The binder covered a mostly helical face of flavin reductase from Actinoplanes, where exposed leucines, an isoleucine and a tyrosine formed a greasy patch edged with charged side chains.

Target sequence: MDSATSAGAHRAVRPSWDCEDCAEPWPCPERKARLLSERPFDRLALLLFLSGFLTEAIDDFARHGVGTVPDLYNRFLGWALRVTSDS

Starting binder, 70 residues in three helices: QKISKIIKFFRKAIRLLRKIYENKGEGKKEILKKIVDLVIPYFKDRYGGNKIGRLMLRLFYAIKEEADKN

Co-folded model of the target and the binder:
């Protein structure tokens, strides 16, 4: 069990968009936890930040032409929107 | 209506919105909302028939809705 992955930068590897440290689909659980813990918490800033990565992921998947464009909206933004609008 | 044009437009729009929001001036949310309000009808008219375009519209609406919550 590699507990050191929590200390890494947890950046996405392109074009797969897997986390470089823990191999989970990016944004990985550790990266999500770090983003949600930032203070003061600013959901709009978070959404804008993630939108940049979503744009690049769409570009990467479109360039490869493999399969369907995955549900990237939910993967990159859905979790952040549910935190702010969980009812 | 080429996918590359849609992605290029969206990339520029997001970079602009982030730049405005990061400047932390008074009224940054209002400026952002005004820009998104101008972008949505333009983008919908030009790219709303494309699957990736509709995904980008969903994002513009989400940004607007979050900016309106305060």
């Amino acid at each position: 069990m590699d507990s050191a992955t929590s200390a890494g930068a947890h950046r996405a590897v392109r074009p797969s968009w897997d986390c470089e440290d823990c191999a989970e689909p990016w944004p990985c659980p550790e990266r999500k936890a770090r983003l949600l813990s930032e203070r003061p918490f600013d959901r709009l800033a978070l959404l804008l930040f993630l939108s940049g990565f979503l744009t690049e992921a769409i570009d990467d998947f479109a360039r490869h032409g493999v399969g369907t464009v995955p549900d990237l909206y939910n993967r990159f933004l859905g979790w952040a929107l549910r935190v702010t609008s969980d009812s | 209506q080429k996918i590359s044009k849609i992605i290029k437009f969206f990339r520029k729009a997001i970079r602009l919105l982030r730049k405005i929001y990061e400047n932390k001036g008074e009224g940054k949310k209002e400026i952002l909302k005004k820009i998104v309000d101008l972008v949505i009808p333009y983008f919908k008219d030009r790219y709303g028939g494309n699957k990736i375009g509709r995904l980008m519209l969903r994002l513009f609406y989400a940004i607007k809705e979050e900016a309106d919550k305060n």

Binder helix 1 ran from the target's Asp59 to its Leu44, helix 2 touched that same leucine, and helix 3 reached from target Ile58 and Tyr73 to Arg43. All structures and binding changes here were computed, not measured. Each variant made swaps in the working design, the best binder so far.

## Variant 1

The predicted consequence of Ile7Val + Tyr21Lys + Lys29Met + Arg58Phe was much weaker binding. Binder Tyr21 had hydrogen-bonded to target Asp42 and covered Leu44, Ala45 and Leu48. Lysine may have suited that greasy spot poorly, but the variant could not be placed reliably, leaving its contacts unknown.

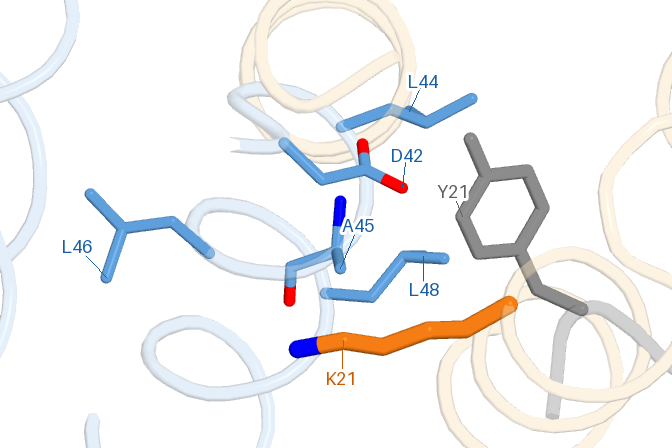
Tyr21Lys overlaid on the earlier pose, old side chain gray and new orange, with target residues including Asp42, Leu44 and Leu48 blue. Each close-up shows one of several predicted models, with close polar atoms joined by dashes; the description keeps to bonds found in a majority of the models.

## Variant 2

Were the binder to take on Tyr21Glu + Ile52Lys + Leu55Phe + Leu59Met, a large loss of binding would be expected. No dependable complex emerged. Glutamate could have repelled target Asp42, while lysine put a charge where binder Ile52 had met target Ile58.

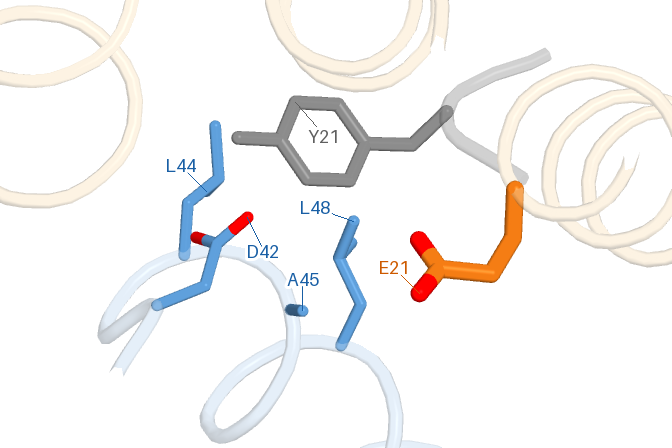
Tyr21Glu overlaid on the earlier pose, near target Asp42 and Leu44.

## Variant 3

Introducing Tyr21Lys + Met56Leu sharply decreased predicted affinity and left the binder's placement uncertain. Leucine kept a hydrophobic side chain where methionine had touched target Ile58, so lysine seemed the likelier culprit, though neither was tested alone.

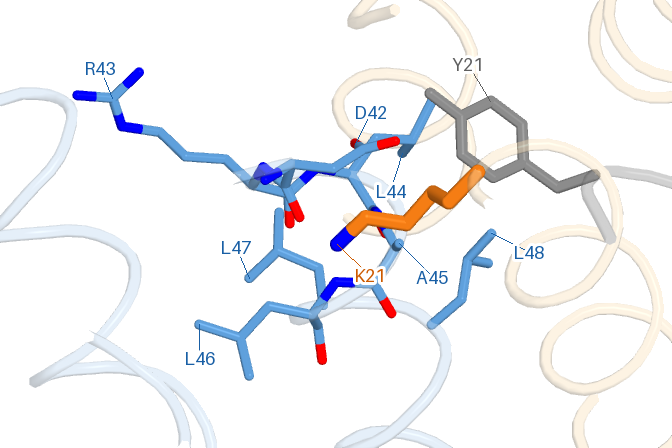
Tyr21Lys overlaid on the earlier pose, near target Leu44 and Leu48.

## Variant 4

The complex bearing Leu59Lys + Ala62Ser was predicted to be far looser, with no trustworthy structure. Binder Leu59 had rested against target Ser51 and Leu77, and binder Ala62 against target Leu81. More polar replacements probably made poor partners for those leucines.

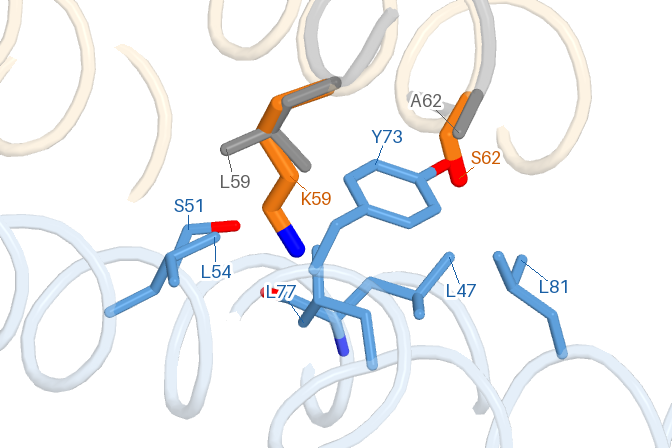
Leu59Lys + Ala62Ser overlaid on the earlier pose, near target Leu77 and Leu81.

## Variant 5

Modelled binding after Arg11Tyr + Ile14Thr + Tyr21Lys + Arg58Asn was much weaker, and the new contacts were unresolved. Besides losing its ring at position 21, the binder gave up the arginine that had formed salt bridges with target Glu56 and Asp59. Neutral tyrosine could not supply that charge pairing.

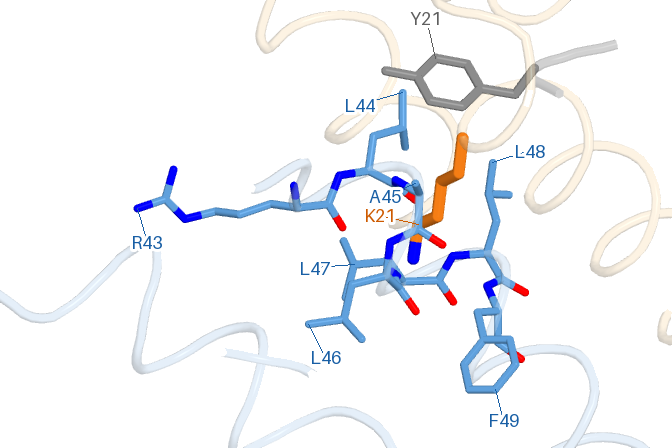
Tyr21Lys overlaid on the earlier pose, near target Leu44, Leu48 and Phe49.

## Variant 6

Phe10Gly + Leu59Gly + Glu66Ile + Ala67Gly had the computed consequence of greatly weakened binding, without a convincing fit. Glycine removed the side chains lying on target Thr55, Ser51 and Leu77, and its flexibility may also have destabilized binder helices 1 and 3.

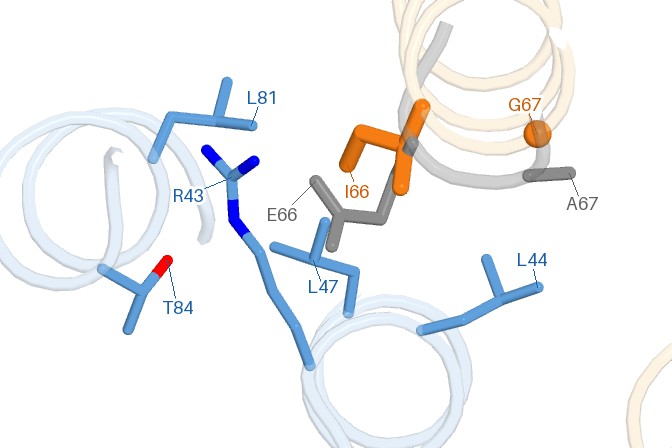
Glu66Ile + Ala67Gly beside target Arg43, Leu44 and Leu47.

## Variant 7

Were the binder to adopt Leu55Val + Glu66Asp, essentially no change in binding would be expected. Valine still touched target Tyr73. Aspartate made a salt bridge with target Arg43 and a hydrogen bond to the Leu44 backbone, and binder Ile52 reached target Val69. These additions brought no evident benefit, so the starting binder remained the working design.

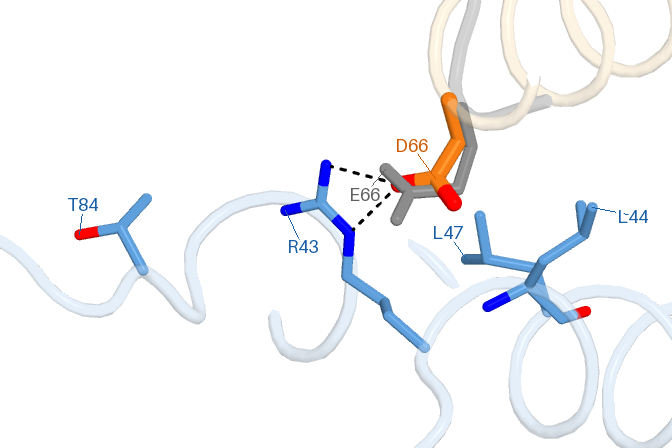
Glu66Asp beside target Arg43, Leu44 and Leu47.

## Variant 8

Introducing Arg11Tyr + Tyr21Phe + Leu32Glu + Met56Glu cut predicted affinity steeply, with no clear binding arrangement. The binder lost Arg11's positive charge and gained glutamates where hydrophobic side chains had met target Leu44 and Ile58. The cost of burying those acids may have contributed.

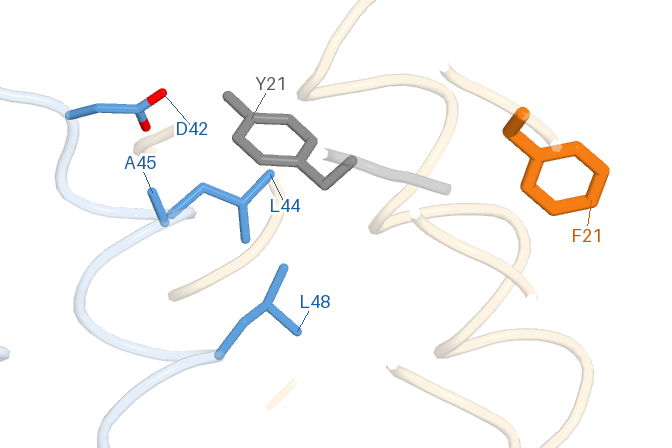
Tyr21Phe overlaid on the earlier pose, near target Asp42 and Leu48.

## Variant 9

The complex bearing Tyr21Leu + Met56Phe was predicted to be about as tight as before, and the swaps were not kept. Leucine lost the hydrogen bond to target Asp42 but still covered Leu44, Ala45 and Leu48, while phenylalanine reached target Thr55 as well as Ile58. The hydrogen bond looked dispensable, although extra packing could have offset its loss.

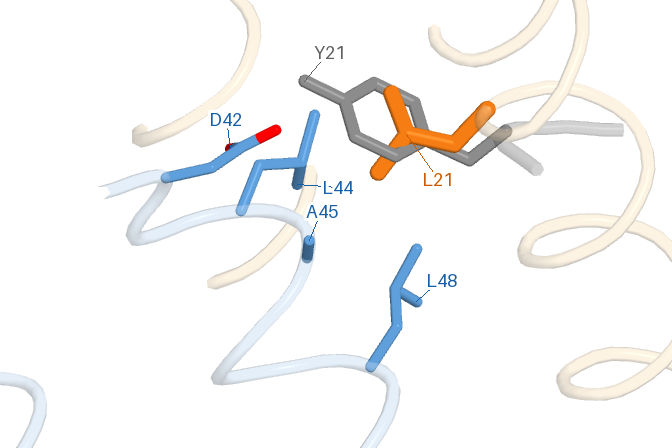
Tyr21Leu beside target Asp42, Leu44, Ala45 and Leu48.

## Variant 10

Computed binding after Tyr21Phe + Leu32Arg + Arg58Ser + Leu59Val was about the same, leaving the working design unchanged. Phenylalanine stayed on target Leu44 and Leu48 without bonding to Asp42, while the new arginine made no lasting contact. Serine still touched target Tyr73, and valine met both Tyr73 and Leu77. Keeping binder positions 21 and 59 hydrophobic may have preserved the fit.

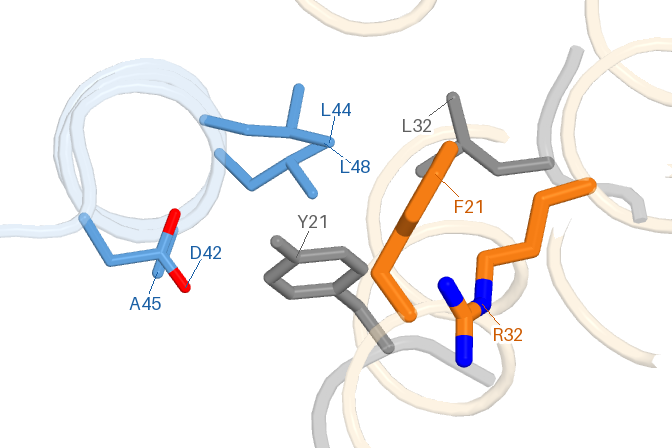
Tyr21Phe + Leu32Arg with target Asp42, Leu44 and Leu48.

## Variant 11

The predicted consequence of Tyr21Lys + Leu32Lys was severely weakened binding, with no reliable placement. Binder position 32 had just tolerated a positive charge, so suspicion fell again on lysine at 21, beside the target's leucines.

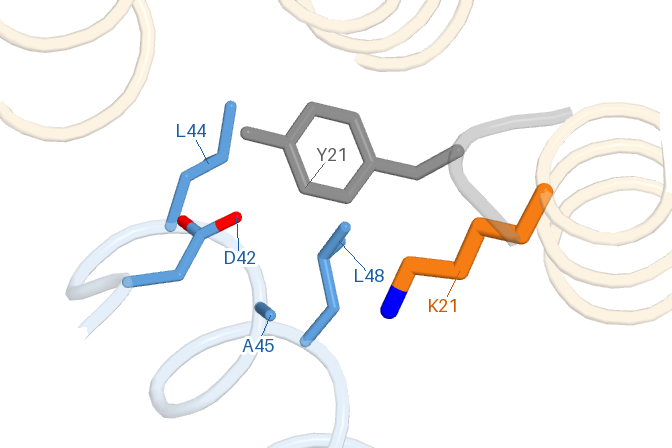
Tyr21Lys overlaid on the earlier pose, near target Leu44, Ala45 and Leu48.

## Variant 12

Were the binder given Ile7Tyr + Ile14Glu + Glu66Gln + Ala67Tyr, the expected result would be a major loss of binding. The complex's geometry was uncertain. Glutamate may have been buried against target Ser51, or the bulky tyrosines may have crowded target Ile58 and Leu44.

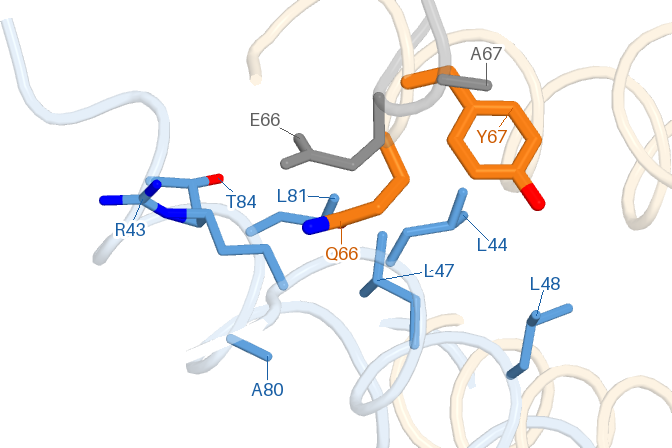
Glu66Gln + Ala67Tyr overlaid on the earlier pose, near target Arg43, Leu44 and Leu47.

## Variant 13

Introducing Tyr21His + Ile63Leu increased predicted affinity, and this became the working design. Histidine, a smaller and usually neutral ring, retained the hydrogen bond to target Asp42 and the packing on Leu44, Ala45 and Leu48. Binder Ile63 had touched only target Leu48, whereas leucine, branching farther from the backbone, also reached Leu44 and Leu47.

Elsewhere, binder Ile52 gained target Val69 and Pro70, while binder Arg11 picked up target Thr55 and lost its bridge to Glu56. Fuller coverage of the leucines could explain the gain, but neither swap was isolated.

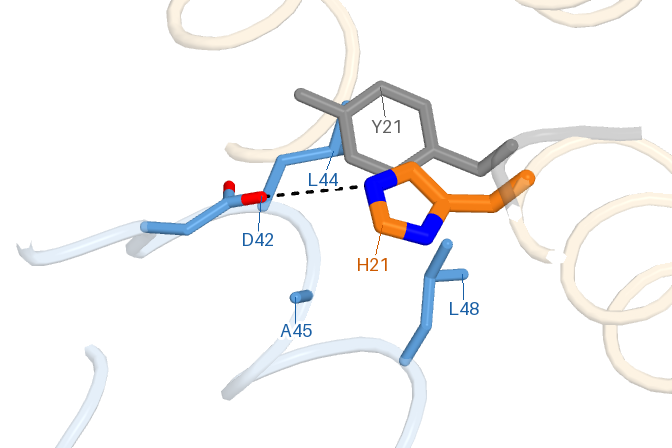
Tyr21His beside target Asp42, Leu44, Ala45 and Leu48.

## Variant 14

The complex bearing Arg11Glu + Arg18Asn + Leu59Ile + Ala62Gly was modelled as far looser than with the new working design, and had no credible arrangement. Reversing the charge at binder position 11 probably turned attraction to target Asp59 into repulsion. Asparagine may also have fallen short of target Leu48, and glycine may have softened binder helix 3.

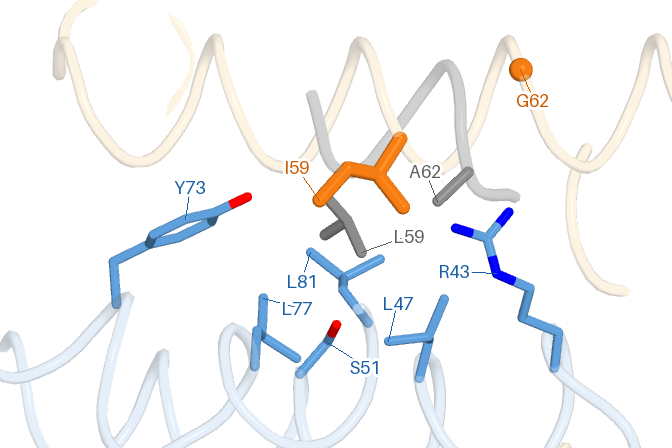
Leu59Ile + Ala62Gly beside target Leu47, Tyr73, Leu77 and Leu81.

## Variant 15

Predicted binding after Arg18Ile + Leu55Tyr + Glu66Ala + Asn70Gln was stronger, and all four swaps joined the working design. Isoleucine gave target Leu48 a fully hydrophobic partner. Tyrosine, like the leucine before it, lay on target Pro70 and Tyr73 and kept a backbone hydrogen bond with the latter. Alanine stayed against target Arg43 and Leu44, while the salt bridge to Arg43 passed to binder Glu65.

At the binder's tip, the longer glutamine hydrogen-bonded to target Asp42 as binder His21 let go of it. The gain could not be assigned to any one swap.

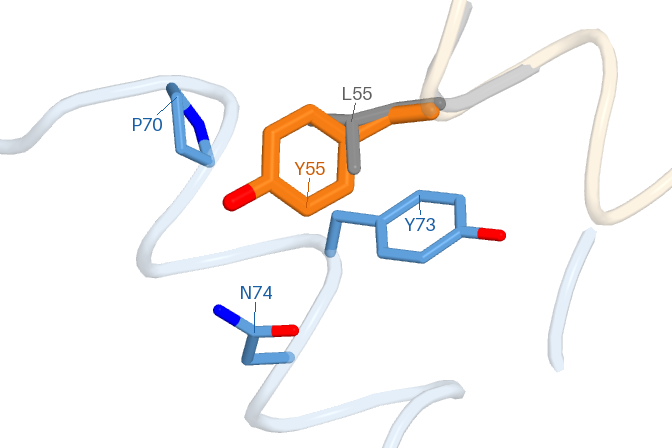
Leu55Tyr beside target Pro70, Tyr73 and Asn74.

## Variant 16

Phe10Tyr + Arg11Met + Ile52Leu + Leu59Asn had the predicted consequence of much weaker binding, with contacts too uncertain to read. Methionine could not keep the salt bridge to target Asp59, and polar asparagine was plausibly a poor match for target Tyr73 and Leu77.

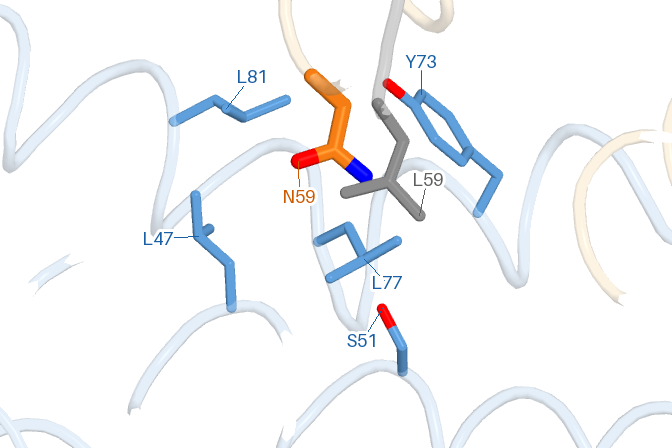
Leu59Asn beside target Ser51, Tyr73 and Leu77.

## Variant 17

Were the binder to take on Met56Leu + Lys69Tyr, a loss of binding would be expected. Leucine touched target Tyr73 just as methionine had. Binder Lys69, however, had formed a salt bridge with target Asp86, and tyrosine found no steady partner. That was the more visible explanation, though leucine may have contributed, and both swaps were dropped.

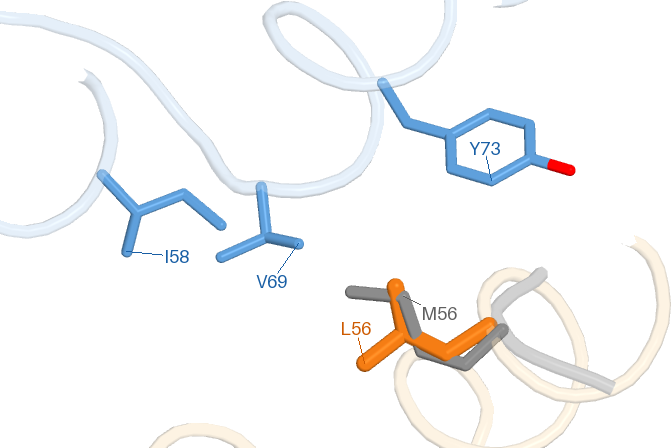
Met56Leu beside target Ile58, Val69 and Tyr73.

## What the target wants

The best design was variant 15, carrying Arg18Ile + Tyr21His + Leu55Tyr + Ile63Leu + Glu66Ala + Asn70Gln. It was predicted to bind far better than the starting binder, with a confidently modelled interface.

Final sequence: QKISKIIKFFRKAIRLLIKIHENKGEGKKEILKKIVDLVIPYFKDRYGGNKIGRYMLRLFYALKEAADKQ

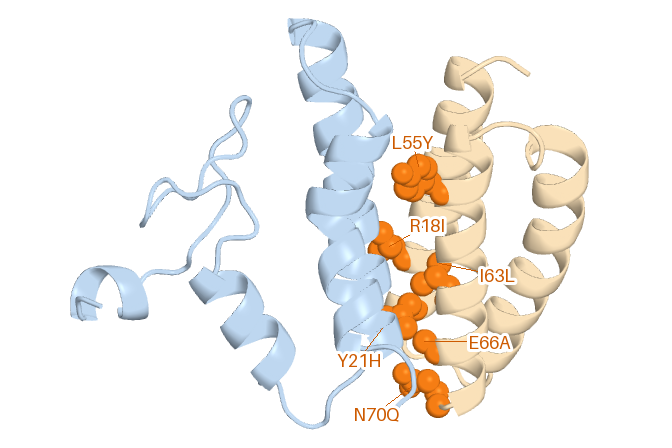
The final complex, target pale blue and binder pale orange, with side chains that differ from the start as orange spheres.

The predictions favored covering target Leu44, Leu47 and Leu48 with hydrophobic side chains at binder positions 17, 18 and 63, plus a ring or leucine at 21. Binder Ile7, Phe10 and Ile14 extended that packing toward target Thr55 and Ile58. Hydrophobic or aromatic side chains at binder positions 52, 55, 56 and 59 suited the target's stretch from Val69 to Leu77.

Around the rim, the predictions favored complementary partners: binder Arg11, Arg15 and Lys69 for target Asp59, Glu56 and Asp86, binder Glu65 for target Arg43, and binder Gln70 for target Asp42. They disfavored variants with a charge at binder position 21, a polar residue at 14 or 59, glycine in the contacting helices, or no arginine at 11. Because swaps always came in groups, each of these preferences remains an inference.